Mutations in a minibinder designed against endoribonuclease YbeY

The starting design was a minibinder of 69 residues, directed against endoribonuclease YbeY from Bacillota.

Target sequence: MNDVKIYFENETDTTIDAAILDNMKRVIEKTVAEEYDGRSFEVSVTIVTNDKIRALNAEYRGKDAPTDVLSFPMDEFDDTSHVEPLGDVVISIERAKKQAEEYGHSLMRELCFLTAHSTLHLLGYDHENGDEERLIMEQKQEDILKSLNITRDI

Starting design: MFLLIKKLLKEFLESEDEKSKFTDEDGLEVYLEKDGDYVITSYRNKDGKKRRYKKKIEELKESLDKIFR

Predicted structure:
Amino acid sequence: MNDVKIYFENETDTTIDAAILDNMKRVIEKTVAEEYDGRSFEVSVTIVTNDKIRALNAEYRGKDAPTDVLSFPMDEFDDTSHVEPLGDVVISIERAKKQAEEYGHSLMRELCFLTAHSTLHLLGYDHENGDEERLIMEQKQEDILKSLNITRDI
Amino acid sequence: MFLLIKKLLKEFLESEDEKSKFTDEDGLEVYLEKDGDYVITSYRNKDGKKRRYKKKIEELKESLDKIFR
Repeated sequence: MNDVKIYFENETDTTIDAAILDNMKRVIEKTVAEEYDGRSFEVSVTIVTNDKIRALNAEYRGKDAPTDVLSFPMDEFDDTSHVEPLGDVVISIERAKKQAEEYGHSLMRELCFLTAHSTLHLLGYDHENGDEERLIMEQKQEDILKSLNITRDI
Repeated sequence: MFLLIKKLLKEFLESEDEKSKFTDEDGLEVYLEKDGDYVITSYRNKDGKKRRYKKKIEELKESLDKIFR
């Protein structure tokens, strides 16, 4: 059993329904449980505007443009307390809304998708280095959402 | 929150300081200390829980700016 502490911050004027926050938490917990057993983690999730994520994207990736999500993993440490920091998930609410509309599904589905994607990155998956890992990530993301029934518009 | 800690670590590792303390208005406390080839990071989160981790400086420098989209 994994215990995951999620520090949630919303830096925008958009209200995020409690049901959405609960499902994002469930996604993180499920993603971690698929990869680890018996470990406790902390994750920081921050909802931001396009302006804020653009600034982060420029600073860390050299790309002066907004994006949908950025993942900032913490390294595995040589000696820790009982709870390990996984890292930060930063999601643009503006891009998530736009992508939900473009793809024809709910904001709930989109935020949960980005959360699963980002959590896999925090766990060490990287889709930019090869087709094999990209396909593995994509399959894991869909399996997680399906197992939580987030693939339907309820 | 961990982004701030990583920025503090990066600045600390580039400095001559052996110890560093940061606090903010929300109650986050971060303590950094060099111990030979290692850096010790301690923080007290908003829940009042104290966390502590230790990492080899060389390995940490390779990963501090790691980011995924």

Every structure, and every gain, loss or lack of change in binding, was estimated by computation rather than measured.

At the start of the binder's first helix, F2 lay among target E42, V43, S44, M74, P85 and G87, while the backbone of binder residues 1 to 3 hydrogen-bonded to target D88. The binder's third strand faced target Y7 and E42, and its fourth ran along the target loop around F77. At the C terminus, binder I67 rested against target Y60, R61, L70 and F72, and the rest of the tail reached target S71, H117, H121 and H127. Each trial was made from, and compared with, the best design up to that point, called the reference. All mutations were in the binder.

1. N45Q/I67V lengthened an amide that hydrogen-bonded to target Y7 and shortened the side chain lying against target Y60, R61, L70 and F72. Predicted binding was improved, and the variant became the reference. V67 kept the same neighbours, while Q45 still touched target Y7 but lost the hydrogen bond. These contacts offered no clear explanation for the gain.

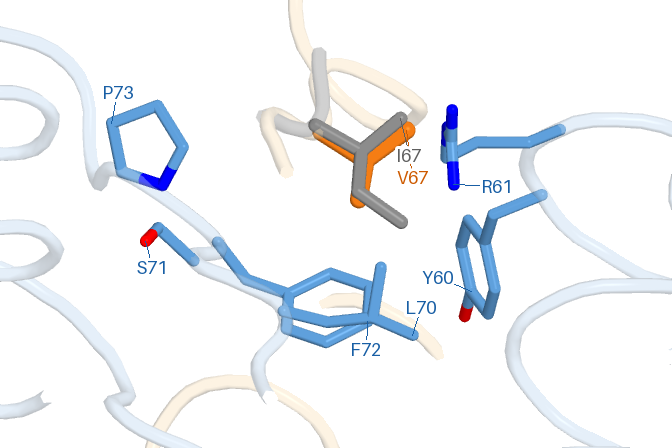
I67V beside target Y60, R61, L70 and F72, with the old side chain in gray, the new one in orange and target residues in blue. Dashes in these pictures mark polar contacts in a single prediction; only those that persist from model to model count as bonds in the text.

2. F2I/K55R replaced the ring seated among target E42, S44, M74 and their neighbours, and a lysine that grazed target D75, E76 and D78. The variant was predicted to bind much worse. R55 formed a salt bridge with target D75, but I2 no longer reached target Y7, E42, V43 or S44. The smaller, branched side chain probably left the site underfilled, at a cost the new ion pair could not offset.

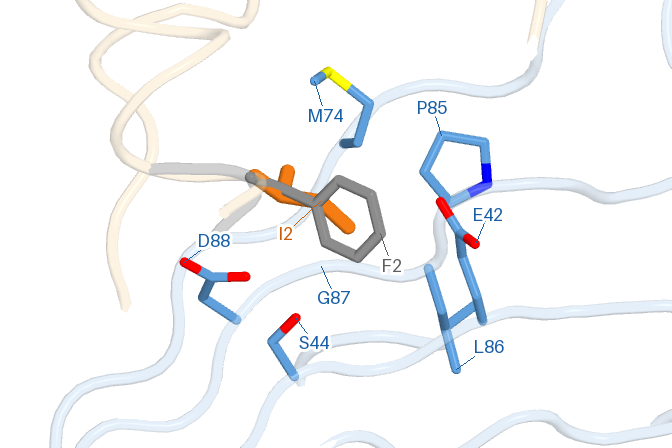
F2I among target E42, S44, M74, P85 and D88.

3. L3R/Y53M/V67Y changed L3 and V67, which both lay against target Y60 and F72, along with Y53, which only brushed target M74. Predicted binding was greatly reduced. The variant could not be placed reliably on the target, so its contacts were unknown. Larger side chains at positions 3 and 67 may have crowded their shared aromatic surface, but no mutation could be singled out.

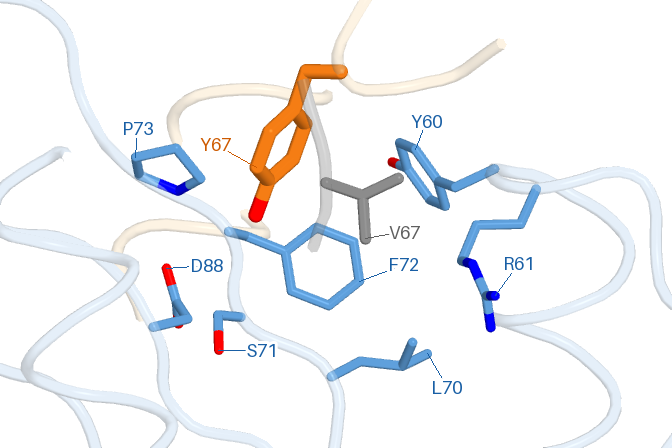
V67Y, overlaid on the reference pose, near target Y60, R61, L70 and F72.

4. F2H/V67F put a polar ring in place of the phenyl group beside target M74 and P85, and enlarged the valine next to target L70 and F72. This variant was far inferior by the score and gave no dependable binding pose. The cost of burying histidine and the bulk of phenylalanine at position 67 were both plausible causes.

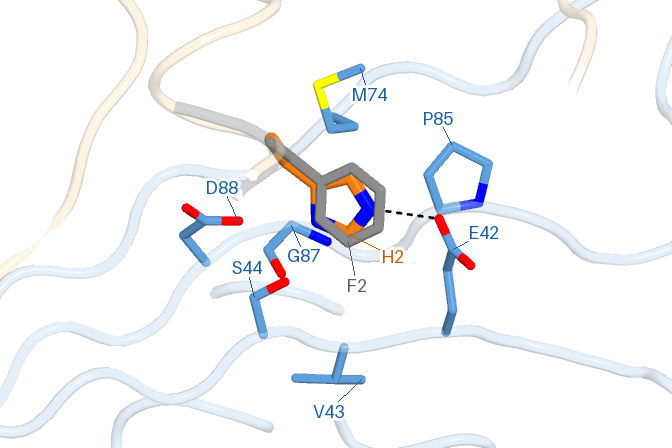
F2H with target E42, V43, S44, M74 and P85.

5. K6E/K66T removed lysines near target P73: K6 hydrogen-bonded to its backbone and touched target M74, while K66 leaned on the proline. Predicted binding was reduced. E6 and T66 preserved the packing, but the hydrogen bond disappeared. A carboxylate cannot donate to a backbone carbonyl, which may account for the decline.

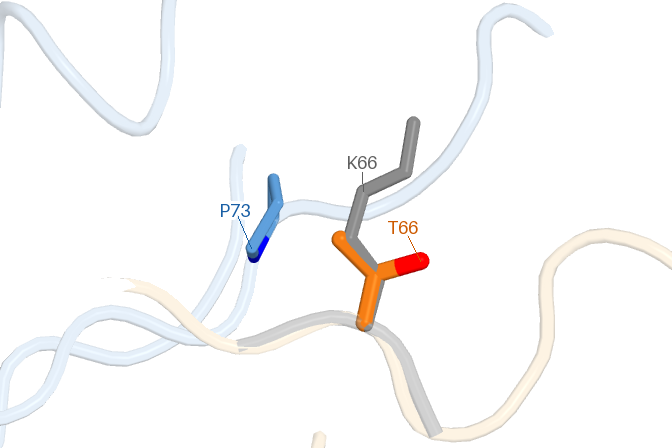
K66T next to target P73.

6. K54R/E62K/R69H altered a lysine at the edge of target D78, a glutamate with no lasting target contact, and the terminal arginine, which touched target R61, hydrogen-bonded to T67 and paired with D68. Predicted binding was essentially unchanged, so the reference stayed. H69 hydrogen-bonded to target T67 and D68, and R54 made a backbone hydrogen bond with target D78. Histidine seemed able to take over much of the arginine's polar role.

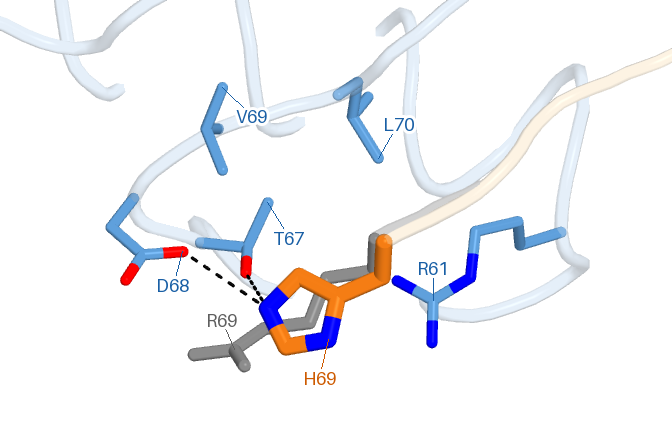
R69H near target R61, T67 and D68.

7. L60K/K66W placed a charge at a second-helix position that had no steady target partner, and a large ring where lysine met target P73. The pair was predicted to weaken binding. W66 still touched only that proline, and K60 found no partner. The contacts left the loss unexplained, although lysine may have disturbed the packing of the binder's own helix.

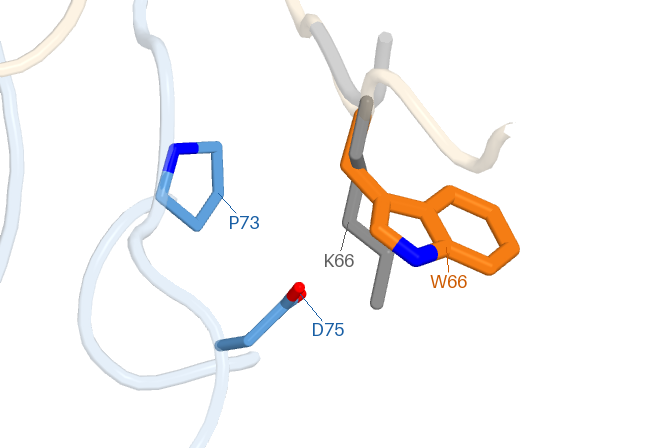
K66W beside target P73 and D75.

8. K49E/V67I reversed a charge that did not steadily engage the target and restored isoleucine against target Y60, R61, L70 and F72. The variant was about level by the score and was not adopted. I67 had the same partners as valine. The site apparently accepted either branched residue, which cautioned against crediting valine alone in trial 1.

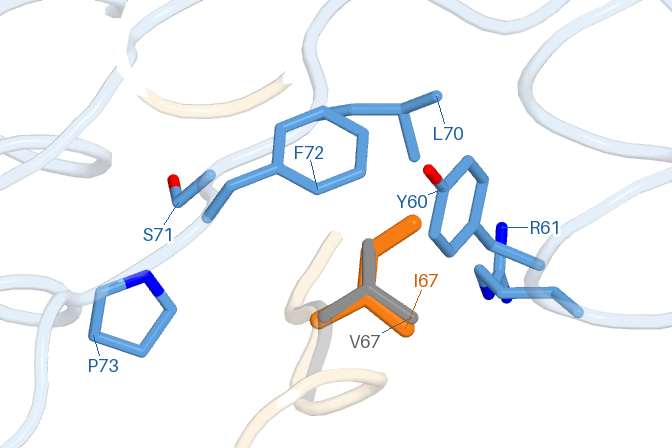
V67I against target Y60, R61, L70 and F72.

9. R51M/K54Y/R69M replaced the arginines paired with target E42 and D68, respectively, and the lysine skimming target D78. The variant was predicted to bind worse. M51 still lay on target V83 and M69 kept backbone hydrogen bonds to the target histidines, while Y54 made only glancing contact. The salt bridges and the hydrogen bond to target T67 were gone, suggesting that nonpolar packing was an inadequate substitute.

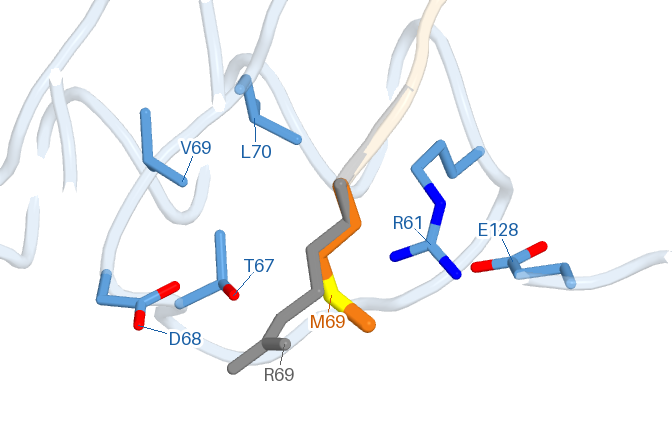
R69M with target R61, T67, D68 and E128.

10. L3I/R51Y/L60I exchanged the leucine on target Y60 and F72, the arginine on target E42 and V83, and a leucine without a regular target contact. Predicted binding remained about the same, and the reference was retained. I3 held the same aromatic surface and I60 brushed target F77. Y51 lost the salt bridge but lay against target E42 and V83 and hydrogen-bonded to target Y7, which may have compensated.

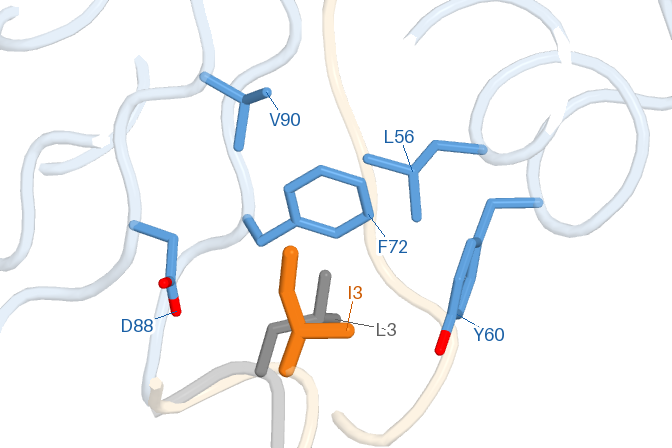
L3I among target L56, Y60, F72, D88 and V90.

11. Y53K/K54N/L60R changed residues with little direct involvement: Y53 grazed target M74, K54 grazed target D78, and L60 had no persistent partner. Predicted binding was sharply reduced, and no trustworthy pose emerged. Such light contacts did not explain so large an effect. Charges at formerly hydrophobic positions 53 and 60 may have unsettled the binder's fold.

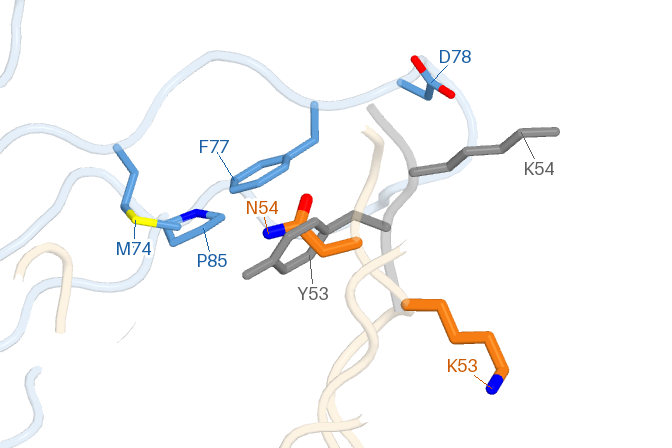
Y53K and K54N, overlaid on the reference pose, near target M74, F77, D78 and P85.

12. K66Y/V67I/R69K remodelled the tail, where K66 touched target P73, V67 sat by target L70 and F72, and R69 engaged target T67 and D68. The result was far inferior by the score, and its placement was uncertain. Since isoleucine had been tolerated in trial 8, the likelier causes were the ring at position 66, the loss of arginine's hydrogen-bonding geometry at position 69, or both.

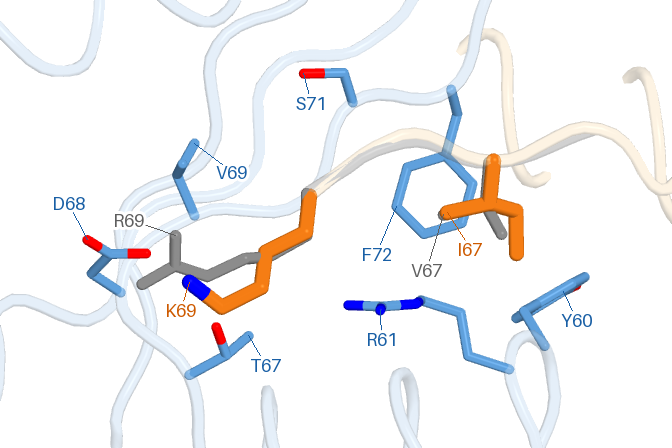
R69K and V67I with target Y60, R61, T67, D68 and F72.

13. L3E/S63M/F68K changed the leucine on target Y60 and F72, a serine just within reach of target D75, and a ring lying on target P73, H121 and D126. Together the mutations were predicted to strengthen binding, and all were carried into a new reference. E3 kept the aromatic contacts and hydrogen-bonded to target Y60, despite the nearby negative charge of target E59. M63 spread over target M74, D75 and F77, while K68 kept the backbone pairing with target S71 and formed a salt bridge with target D126. Added packing and better polar pairing probably contributed, in unknown shares.

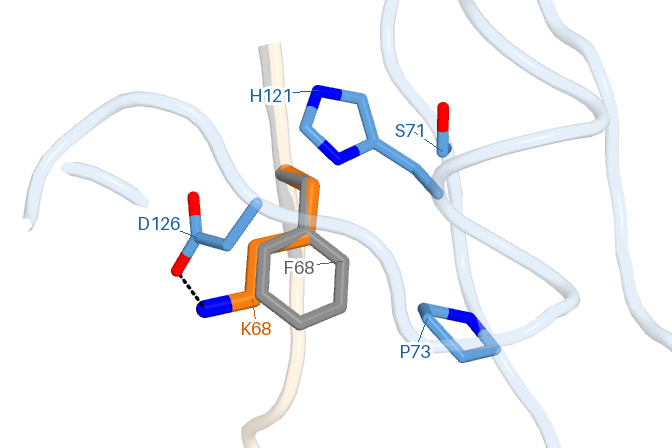
F68K beside target S71, P73, H121 and D126.

14. F2Y/Y38H/R52S added a hydroxyl to the ring between target E42 and M74, and replaced residues in faint contact with target D78 and with D79 to S81. Predicted binding was reduced. Y2 hydrogen-bonded to target E42 and H38 to target D78, but the backbone of binder M1 lost its bond to target S44. The hydroxyl may have been awkward in a snug site, although the other mutations could also have been responsible.

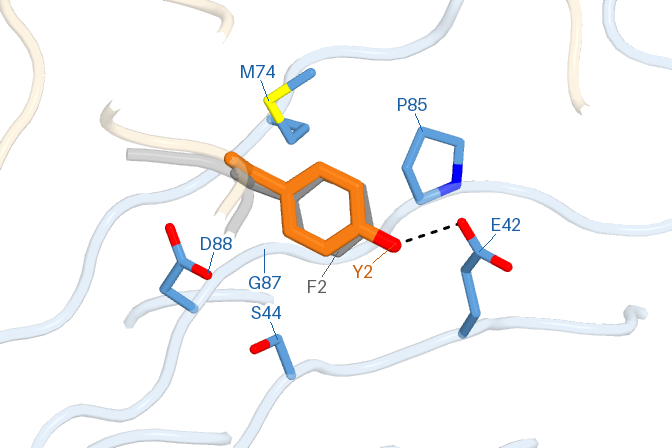
F2Y among target E42, S44, M74, P85 and D88.

15. K6H/T41L/K54R replaced the lysine touching target P73 and M74, a threonine with no steady target contact, and the lysine whose backbone paired with target D78. The variant was superior by the score and became the reference. H6 preserved the hydrogen bond to the backbone of target P73 and added packing against target Y60 and F72. L41 reached target F77, and R54 added a salt bridge to target D78. K54R had also appeared in neutral trial 6, without that bridge, so any benefit from it may have depended on its surroundings.

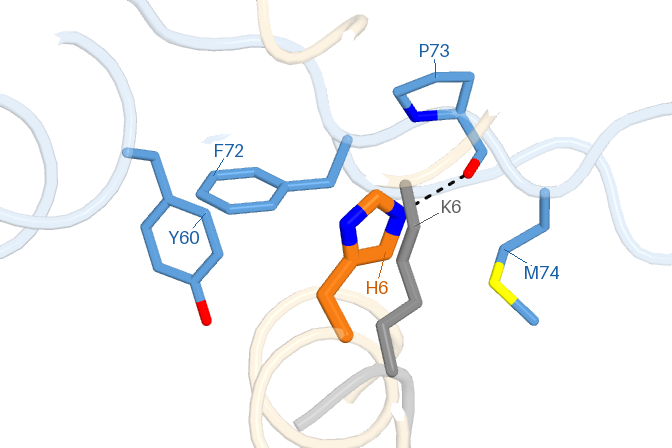
K6H near target Y60, F72, P73 and M74.

16. L60F/K68R enlarged the leucine that now rested on target F77 and the lysine paired with target D126. The variant was predicted to bind far worse. R68 kept the salt bridge and backbone pairing, but F60 made no steady target contact, and binder L41 also lost touch with target F77. The bulkier ring probably disrupted this hydrophobic cluster, though a cost from R68 could not be excluded.

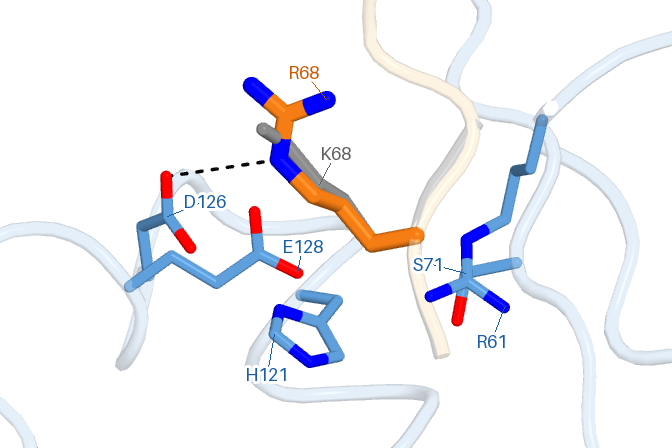
K68R with target S71, H121, D126 and E128.

17. F2I/Y53L removed the ring seated by target E42, V43 and S44, and a tyrosine that now lay along target F77, D79, S81, V83 and P85. Predicted binding was reduced, and the reference stood. I2 touched target F72 but again fell short of target E42 to S44. L53 retained only target F77, losing the tyrosine's hydrogen bond to the backbone of target V83. Both aliphatic residues appeared to cover too little surface.

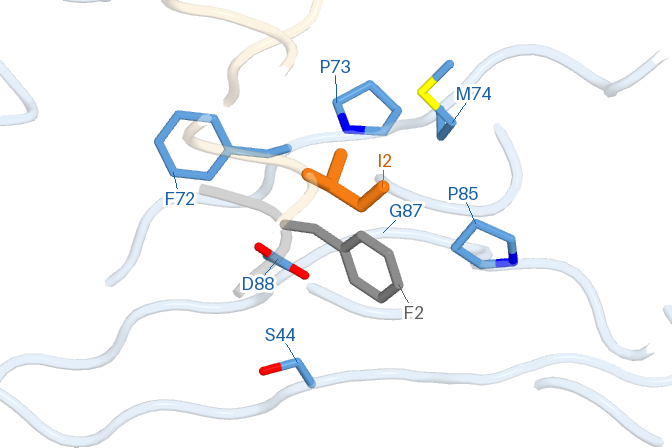
F2I beside target S44, F72, M74, P85 and D88.

The best design was that of trial 15, which carried L3E/K6H/T41L/N45Q/K54R/S63M/I67V/F68K. It was predicted to bind far better than the starting design, and its interface was modelled with confidence.

Final design: MFELIHKLLKEFLESEDEKSKFTDEDGLEVYLEKDGDYVILSYRQKDGKKRRYRKKIEELKEMLDKVKR

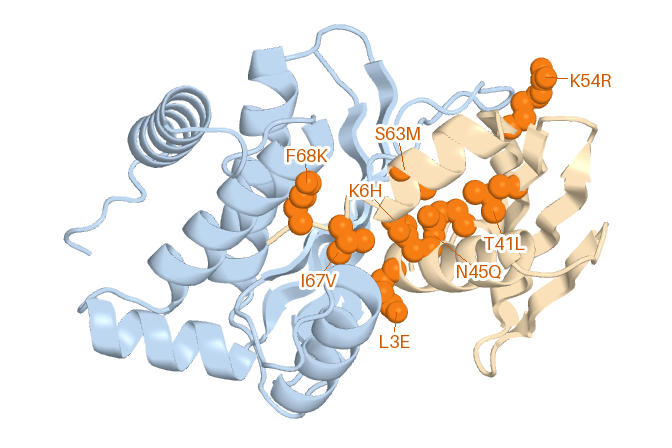
The final complex, with the target in pale blue, the binder in pale orange and side chains that differ from the start as orange spheres.

Because mutations came in groups, the target's preferences at single positions remained inferences. In the binder's first helix, the predictions favored phenylalanine at position 2, with the adjoining backbone bonded to target D88. Position 3 accepted leucine, isoleucine or glutamate, and position 6 suited a donor to the backbone of target P73, such as histidine. Around target F77, they favored a fitted hydrophobic group of binder L41, Y53, L60 and M63, flanked by R54 opposite target D78 and arginine or tyrosine at position 51 near target E42. In the tail, they favored valine or isoleucine at 67, lysine at 68 facing target D126, and arginine or histidine at 69 to engage target T67 and D68. Changes to avoid, as judged by the predictions, were isoleucine, histidine or tyrosine at binder position 2, glutamate at 6, replacement of Y53 or K66, a positive charge or ring at 60, a ring at 67, and methionine in place of the arginines at 51 and 69.